# A nanobody interface on a metallo-beta-lactamase domain protein

The surface covered by this nanobody combines a helix bearing exposed leucines, an adjoining loop and strand with accessible backbone groups, and a hydrophobic, proline-rich loop. It belongs to a metallo-beta-lactamase domain-containing protein from Pirellulaceae.

Target sequence: MKTLEVHCLGTAGYHPNESRHTSCYFLPKSGVLLDAGTGIFRLPKLIETDHLDILLSHAHLDHVVGLTFLLDILHQRPVKEVCVWGQREKLAAIREHLFHESLFPVAIPVTWHAIDDQSTCDLHGTEMSWRPQEHPGGSVAYRLHTPRPESSASDPPAVLVYATDTLGEDDPESLRWMSGADLLMHECNFDNQNQKWAEKTGHCYLRKVLDIAGQTKPRRLLLTHINPIAELEIGDEGQSLDCPIEIATDGLSVAF

Starting nanobody: EVQLQESGGGLVQAGGSLRLSCAASGSISDYNFVGWYRQAPGKQREVVAVILRSGVIQYVDSVKGRFTISRDNAKNTVYLQMNSLKPEDTAVYYCNVIGVLGGLYQEWGKGTLVTVSS

Here is the predicted structure of the unmutated complex.
């Protein structure tokens, strides 16, 4: 079976540093973008579809500020349709406040889609579902089922789970929902020595993420939302997993 | 500063057609995005159709196959042909131009009301 790829356009949480822009990950074969942080400026050369579906985990600025870059992106690489998906209240906050005249006084040509009314949504052939997570102001994780290139209807889809800005959802129902991914993309903002800070800020530390991965059994784990002032090292703890594990870096491409 | 003036709105029965025009006081070919947005009562302004400088045209799904955006650069005019109108199309329609390159610039028209009766 042919693989799909995710391209890491921005891998930091909170703010960029010299080597990392903020959260933005792109799936060229499906036209799906996961968050719209500062890394979105890298998007034009990667677009392979006539459409974009932008999935927002929540409305914190490090995940949405790149929406204000869209006019130049679309000028460089025109597409026929751009959809922005998220929780209704988060989309309303973005439209009212981020696109307020005092902050960004120009409209963007996108269609806004609230996810709240349906458990699954069609993203131009990718099936998306979502699940709420614990984080200040709330966030959602996304699960994507995408037909593989040149596959038949009887072939299983590629499964990607994107879980960022979360305390680490480890109740039995959440673990079942995340299970069986070809790629699990999970935030890991802190090392084990900073568990208290992870819990206070609504983020995860390494051991928590490895425990979740051990229970959900992904074929590959990608650690995201990397702390821009305290670089993560996996060390020997990653040896307990039965699957490859990588720390996302800007420019990385991961097959799944 | 370009000034935009919409016309062609009005009351029409469902299934009917209207053609909106937007006359610009200057060249519309200088802008990167030229298009139509609409605002229904109690809702936020939404994109309907946009022409990009490249010639690519965007439509919102709810109007595809029914609405056609076009422009006449010699007349500095943008059009929206609206066929098979539905009550859900009732809104104030605004034309808009957006320029990039060296800065962000936008102008709106004052809007024209379209009412579609059932």
């Amino acid at each position: 079976m042919k693989t799909l790829e995710v391209h890491c356009l921005g891998t930091a949480g909170y703010h960029p540093n010299e080597s990392r822009h903020t959260s933005c990950y792109f799936l060229p074969k499906s036209g799906v973008l996961l968050d719209a942080g500062t890394g979105i400026f890298r998007l034009p050369k990667l677009i392979e579809t006539d459409h974009l579906d932008i999935l927002l985990s929540h409305a914190h600025l490090d995940h949405v500020v790149g929406l204000t870059f869209l006019l130049d992106i679309l000028h460089q690489r025109p597409v026929k349709e751009v959809c922005v998906w998220g929780q209704r209240e988060k989309l309303a906050a973005i439209r009212e406040h981020l696109f307020h005249e005092s902050l960004f006084p120009v409209a963007i040509p996108v269609t806004w889609h609230a996810i709240d009314d349906q458990s699954t949504c069609d993203l131009h052939g990718t099936e998306m579902s979502w699940r709420p997570q614990e984080h200040p102001g709330g966030s959602v994780a996304y699960r994507l089922h995408t037909p593989r290139p040149e596959s038949s209807a009887s072939d299983p889809p590629a499964v990607l789970v994107y879980a960022t800005d979360t305390l680490g959802e480890d109740d039995p129902e959440s673990l079942r929902w995340m299970s069986g991914a070809d790629l699990l993309m999970h935030e890991c903002n802190f090392d084990n020595q900073n568990q208290k800070w992870a819990e206070k800020t609504g983020h995860c530390y390494l051991r928590k993420v490895l425990d979740i991965a051990g229970q959900t059994k992904p074929r590959r784990l990608l650690l995201t939302h990397i702390n821009p002032i305290a670089e993560l090292e996996i060390g020997d703890e990653g040896q307990s997993l039965d699957c490859p594990i990588e720390i996302a870096t800007d420019g990385l491409s991961v097959a799944f | 500063e370009v000034q935009l003036q919409e016309s062609g709105g009005g009351l029409v029965q469902a299934g009917g057609s209207l053609r909106l025009s937007c006359a610009a006081s200057g060249s519309i070919s200088d802008y990167n995005f030229v298009g139509w947005y609409r605002q229904a009562p109690g809702k936020q302004r939404e994109v309907v159709a946009v022409i990009l400088r490249s010639g690519v045209i965007q439509y919102v799904d709810s109007v595809k196959g029914r609405f056609t955006i076009s422009r006449d650069n010699a007349k500095n005019t943008v059009y929206l042909q609206m066929n098979s109108l539905k009550p859900e199309d009732t809104a104030v329609y605004y034309c808009n131009v957006i320029g990039v390159l060296g800065g962000l610039y936008q102008e709106w028209g004052k809007g024209t009301l379209v009412t579609v009766s059932s």

All structures and outcomes here are computed, and no affinity has been measured. Residues are numbered sequentially along each chain, without an antibody numbering scheme. Each variant is built on the best design so far and compared with it.

## The helix and its adjoining loop

The first change, F33G, removes a CDR1 ring that rests against the target's Leu71, Leu74 and Pro109. Predicted binding is sharply reduced, and the nanobody can no longer be placed reliably. Glycine probably leaves this hydrophobic patch uncovered and may also loosen the binder's loop.

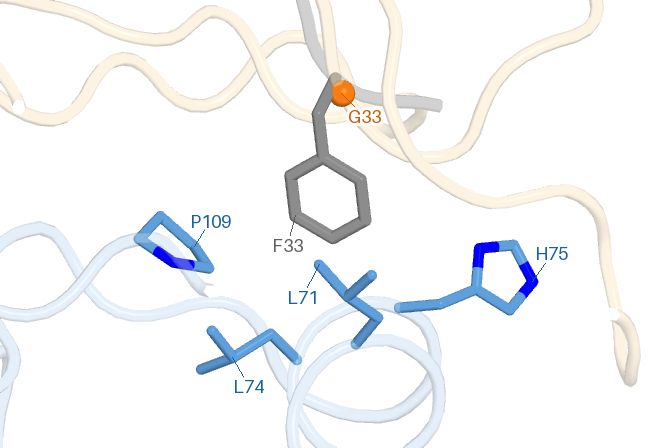
F33G beside the target's Leu71, Leu74, His75 and Pro109, with the old side chain gray, the new one orange and target residues blue. In every panel, a dashed line is a polar contact in that particular model; the text goes by what most predictions agree on, which may be fewer bonds.

In CDR2, L52Y replaces a leucine that contacts the target's Pro78. The change is computed to be favorable and is carried forward. Tyrosine keeps that contact, reaches Leu74 and hydrogen-bonds to the backbone of Val79, while the binder's Gln58 shifts its own bond from Val79 to Val82. A ring with a polar tip seems well suited to a site where hydrophobic side chains border exposed backbone.

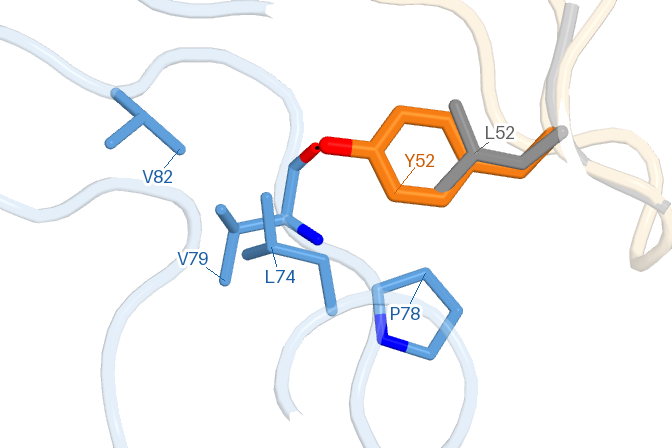
L52Y with the target's Leu74, Pro78, Val79 and Val82.

Y52I/V56I changes that tyrosine together with a valine lying against the target's Pro78 and Lys80. Predicted binding falls steeply, and no dependable model of the complex emerges. Isoleucine lacks tyrosine's reach and hydroxyl, although the added bulk at position 56 could also be responsible.

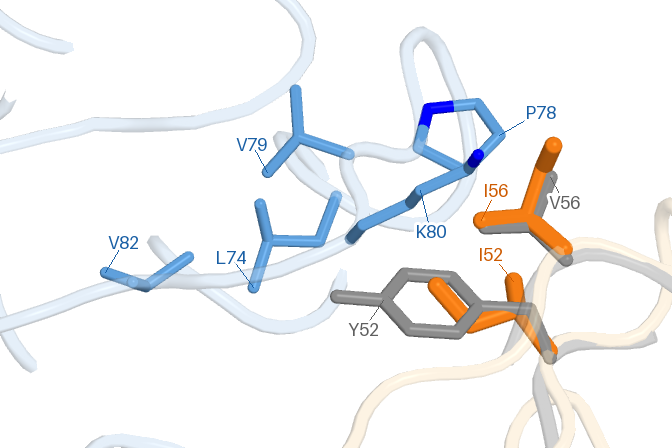
Y52I/V56I near the target's Leu74, Pro78, Val79, Lys80 and Val82.

V56M changes the same valine alone, and predicted binding is reduced. Methionine still meets Pro78 and Lys80, but the binder's framework Tyr37 loses the target's Ala107. The longer, more flexible side chain finds no new partner and may slightly shift how the nanobody sits.

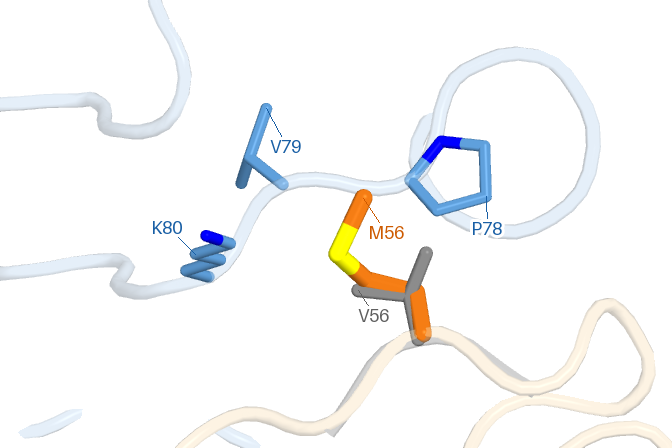
V56M with the target's Pro78, Val79 and Lys80.

F33E/I57L alters the binder's Phe33, which now contacts the target's His75 as well as Leu71, Leu74 and Pro109, and an isoleucine that only grazes Lys80. The pair is computed to be strongly unfavorable, leaving the binding orientation uncertain. Placing a carboxylate against leucines is costly, so glutamate is the likelier cause, though the two changes are not separated.

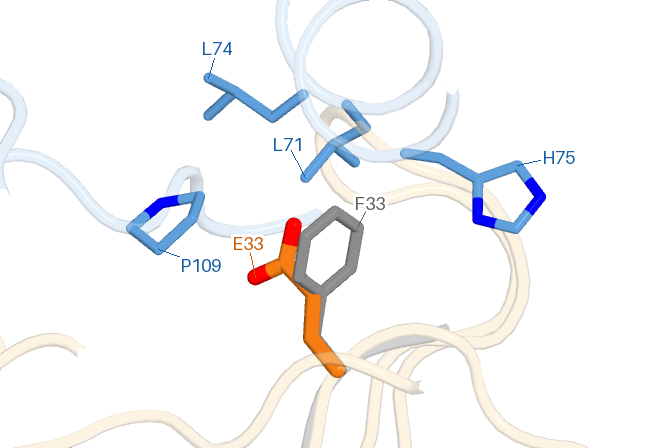
F33E laid onto the earlier design's pose, beside the target's Leu71, Leu74, His75 and Pro109.

V56H puts a polar ring in place of the valine that touches the target's Pro78 and Lys80. Predicted binding is greatly reduced. Histidine retains only Pro78, and the binder's Gln58 loses its bond to the Val82 backbone. Taken with methionine, this suggests that position 56 prefers a compact side chain.

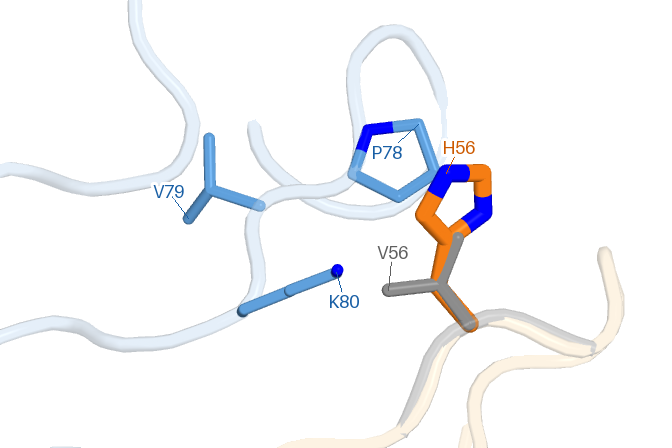
V56H with the target's Pro78, Val79 and Lys80.

## The proline-rich loop and the strand edge

Y59V/L104P changes a CDR2 tyrosine that brushes the target's Lys80 and a CDR3 leucine that contacts the target's Phe104 and Val106. Predicted binding is improved, and both changes are kept. The new residues have the same partners as the old, and some contacts disappear elsewhere, including that of the binder's Val56 with Lys80. The contacts therefore do not explain the gain. Proline may stiffen CDR3 in a useful shape, but neither change can be credited alone.

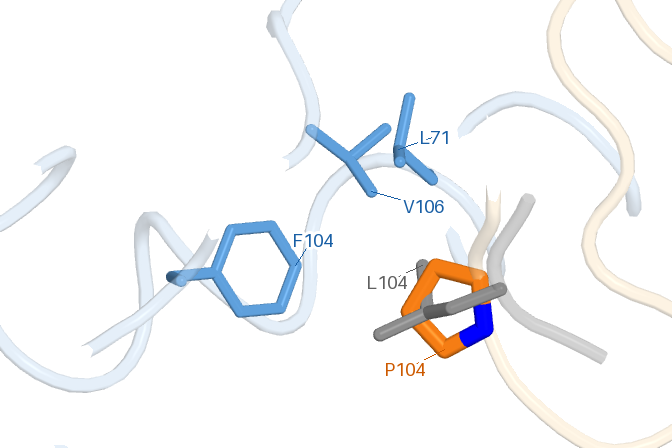
L104P with the target's Leu71, Phe104 and Val106.

I57T makes a residue at the fringe of the target's Lys80 smaller and more polar. Predicted binding is essentially unchanged, and isoleucine stays. Threonine makes the same marginal contact, suggesting that this side chain contributes little to the interface.

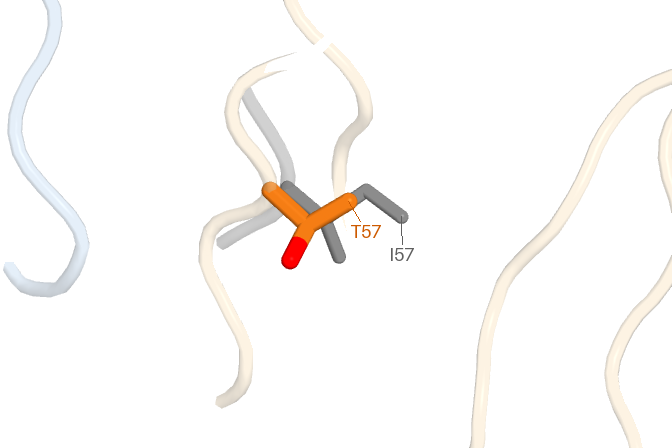
I57T, with no target residue close enough to be drawn.

Y52W/Q58H changes both CDR2 residues that bond to the target's backbone. Tyr52 bonds to Val79, while Gln58 bonds to Val82 and Pro109 and lies against Lys80 and Glu81. The variant is computed to be highly unfavorable. Tryptophan adds contact with Pro109 and histidine bonds to the Lys80 backbone, but the original hydrogen bonds are gone. Extra surface apparently cannot make up for well-placed polar groups.

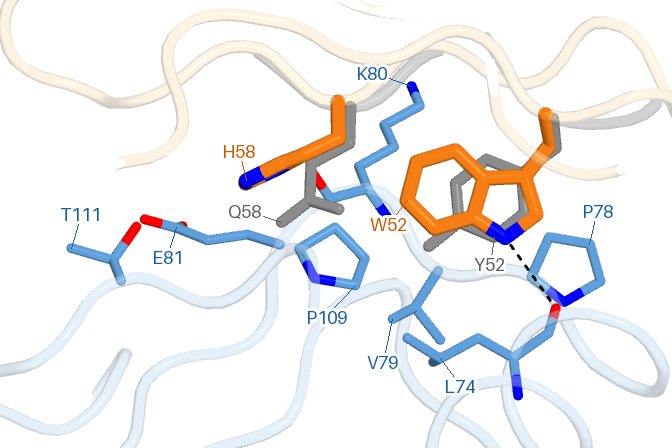
Y52W/Q58H with the target's Leu74, Pro78, Val79, Lys80, Glu81, Pro109 and Thr111.

Y52V/V56W shrinks the tyrosine spanning the target's Leu74, Pro78 and Val79 and enlarges the valine beside Pro78. Predicted binding drops markedly. Val52 reaches only Pro78, and although Trp56 gains Lys80, the binder's Gln58 loses its bond to Val82. A large ring at position 56 does not appear to substitute for one at 52, and either change may do harm.

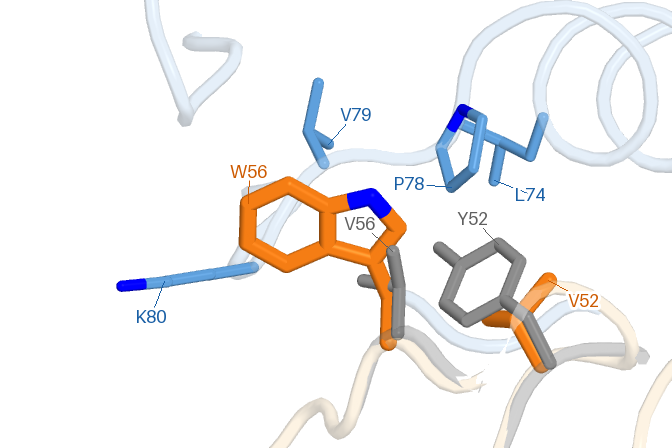
Y52V/V56W with the target's Leu74, Pro78, Val79 and Lys80.

N32D/Q58D introduces acids in place of a CDR1 asparagine bonded to the target's His75 and the glutamine bridging the Val82 and Pro109 backbones. Predicted binding is much reduced. Asp32 keeps the His75 bond, whereas Asp58 merely touches Lys80. Aspartate is shorter than glutamine, lacks its hydrogen-bond donor and brings negative charge near the target's Glu81. This makes position 58 the more plausible source of the loss, though it is not tested alone.

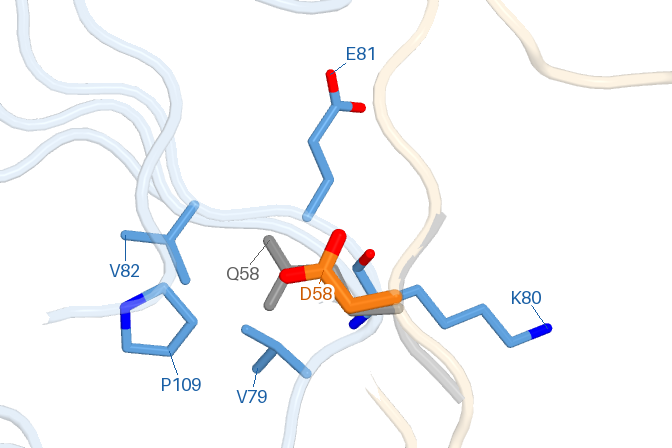
Q58D with the target's Val79, Lys80, Glu81, Val82 and Pro109.

## Contacts along the helix

I57M/I98T changes the peripheral isoleucine near the target's Lys80 and a CDR3 isoleucine that contacts Leu71 and Val106. The combination is computed to be unfavorable. Met57 remains marginal, and Thr98 loses Val106. The binder's Asn32 and Phe33 also part from His75, and its Val100 from Leu71, despite new contacts with the target's Pro109 and Arg95. A smaller, polar residue at position 98 probably weakens the hydrophobic center of the interface, although methionine may contribute.

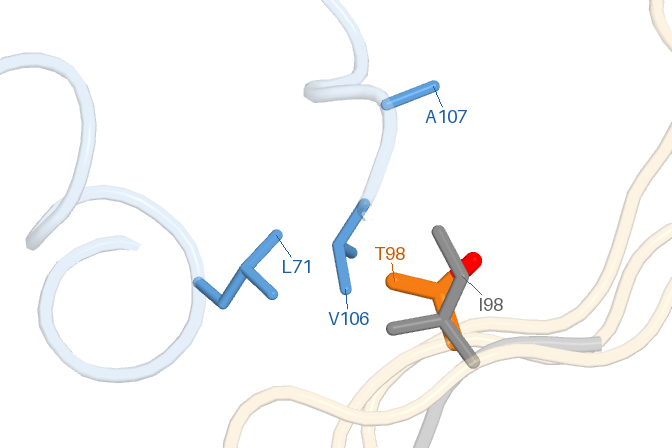
I98T with the target's Leu71, Val106 and Ala107.

N32S/Y105R replaces the asparagine bonded to the target's His75 and a CDR3 tyrosine that skims Val106. Predicted binding is improved, and the pair is carried forward. Serine keeps the hydrogen bond and also fits snugly against His75, while the binder's Phe33 trades His75 for Pro109. Arg105 hardly meets the target. The shorter serine may let CDR1 settle more closely, but an effect of arginine's charge cannot be excluded.

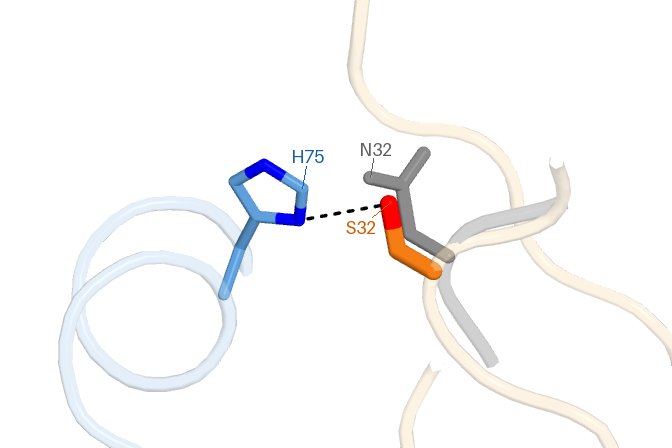
N32S with the target's His75.

Y52F/V59Y removes the hydroxyl from the tyrosine bonded to the target's Val79 and restores the original residue at the edge of Lys80. Predicted binding is reduced. Phenylalanine still covers Leu74 and Pro78 but cannot form the hydrogen bond, and the binder's Val47 loses the target's Pro109 and Val110. The result supports a role for the hydroxyl, with the caveat that reverting position 59 may also have a cost.

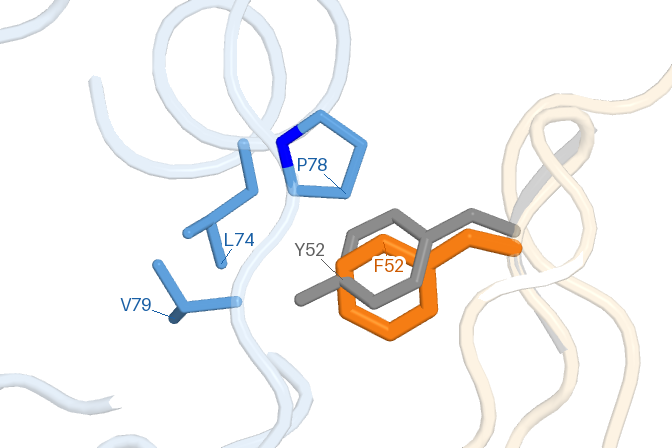
Y52F with the target's Leu74, Pro78 and Val79.

## The assembled interface

The best design overall carries N32S/L52Y/Y59V/L104P/Y105R. Its predicted binding is greatly improved over the start, and its interface is modelled with confidence.

Final nanobody: EVQLQESGGGLVQAGGSLRLSCAASGSISDYSFVGWYRQAPGKQREVVAVIYRSGVIQVVDSVKGRFTISRDNAKNTVYLQMNSLKPEDTAVYYCNVIGVLGGPRQEWGKGTLVTVSS

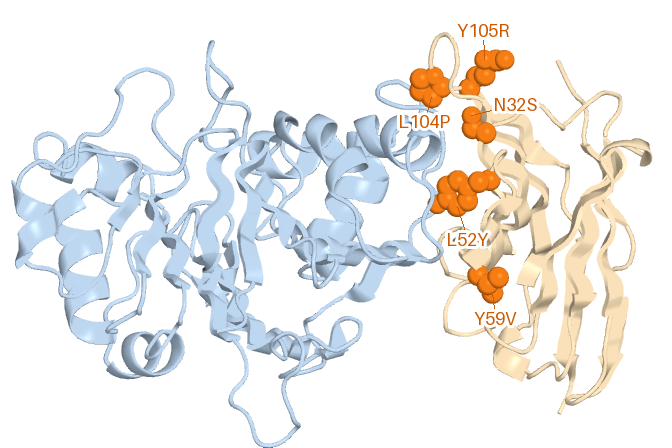
The final complex, with the target pale blue, the binder pale orange and side chains that differ from the start as orange spheres.

The predictions favor a binder that covers the target's Leu71, Leu74, Val106 and Pro109 with hydrophobic side chains, notably Phe33 and Ile98. Beside this patch, they favor residues that reach exposed backbone: Tyr52 for the target's Val79, and Gln58 for Val82 and Pro109. Position 56 does best as a compact valine against Pro78, while position 57 tolerates threonine. A small polar Ser32 at the target's His75 and Pro104 at its Phe104 belong to favorable pairs, with their individual contributions unresolved.

The final model also uses positions that are never varied. The binder's Gln106 bonds to the backbone of the target's Pro105 and Ala107, Gln44 and Arg45 engage Arg95, and Lys64 pairs with Glu81.

The predictions argue against removing the ring at position 33 or enlarging position 56. Less directly, since the evidence comes from paired changes, they disfavor charged or polar residues at 33 and 98, and replacements at 52 and 58 that give up their hydrogen bonds to the target's backbone.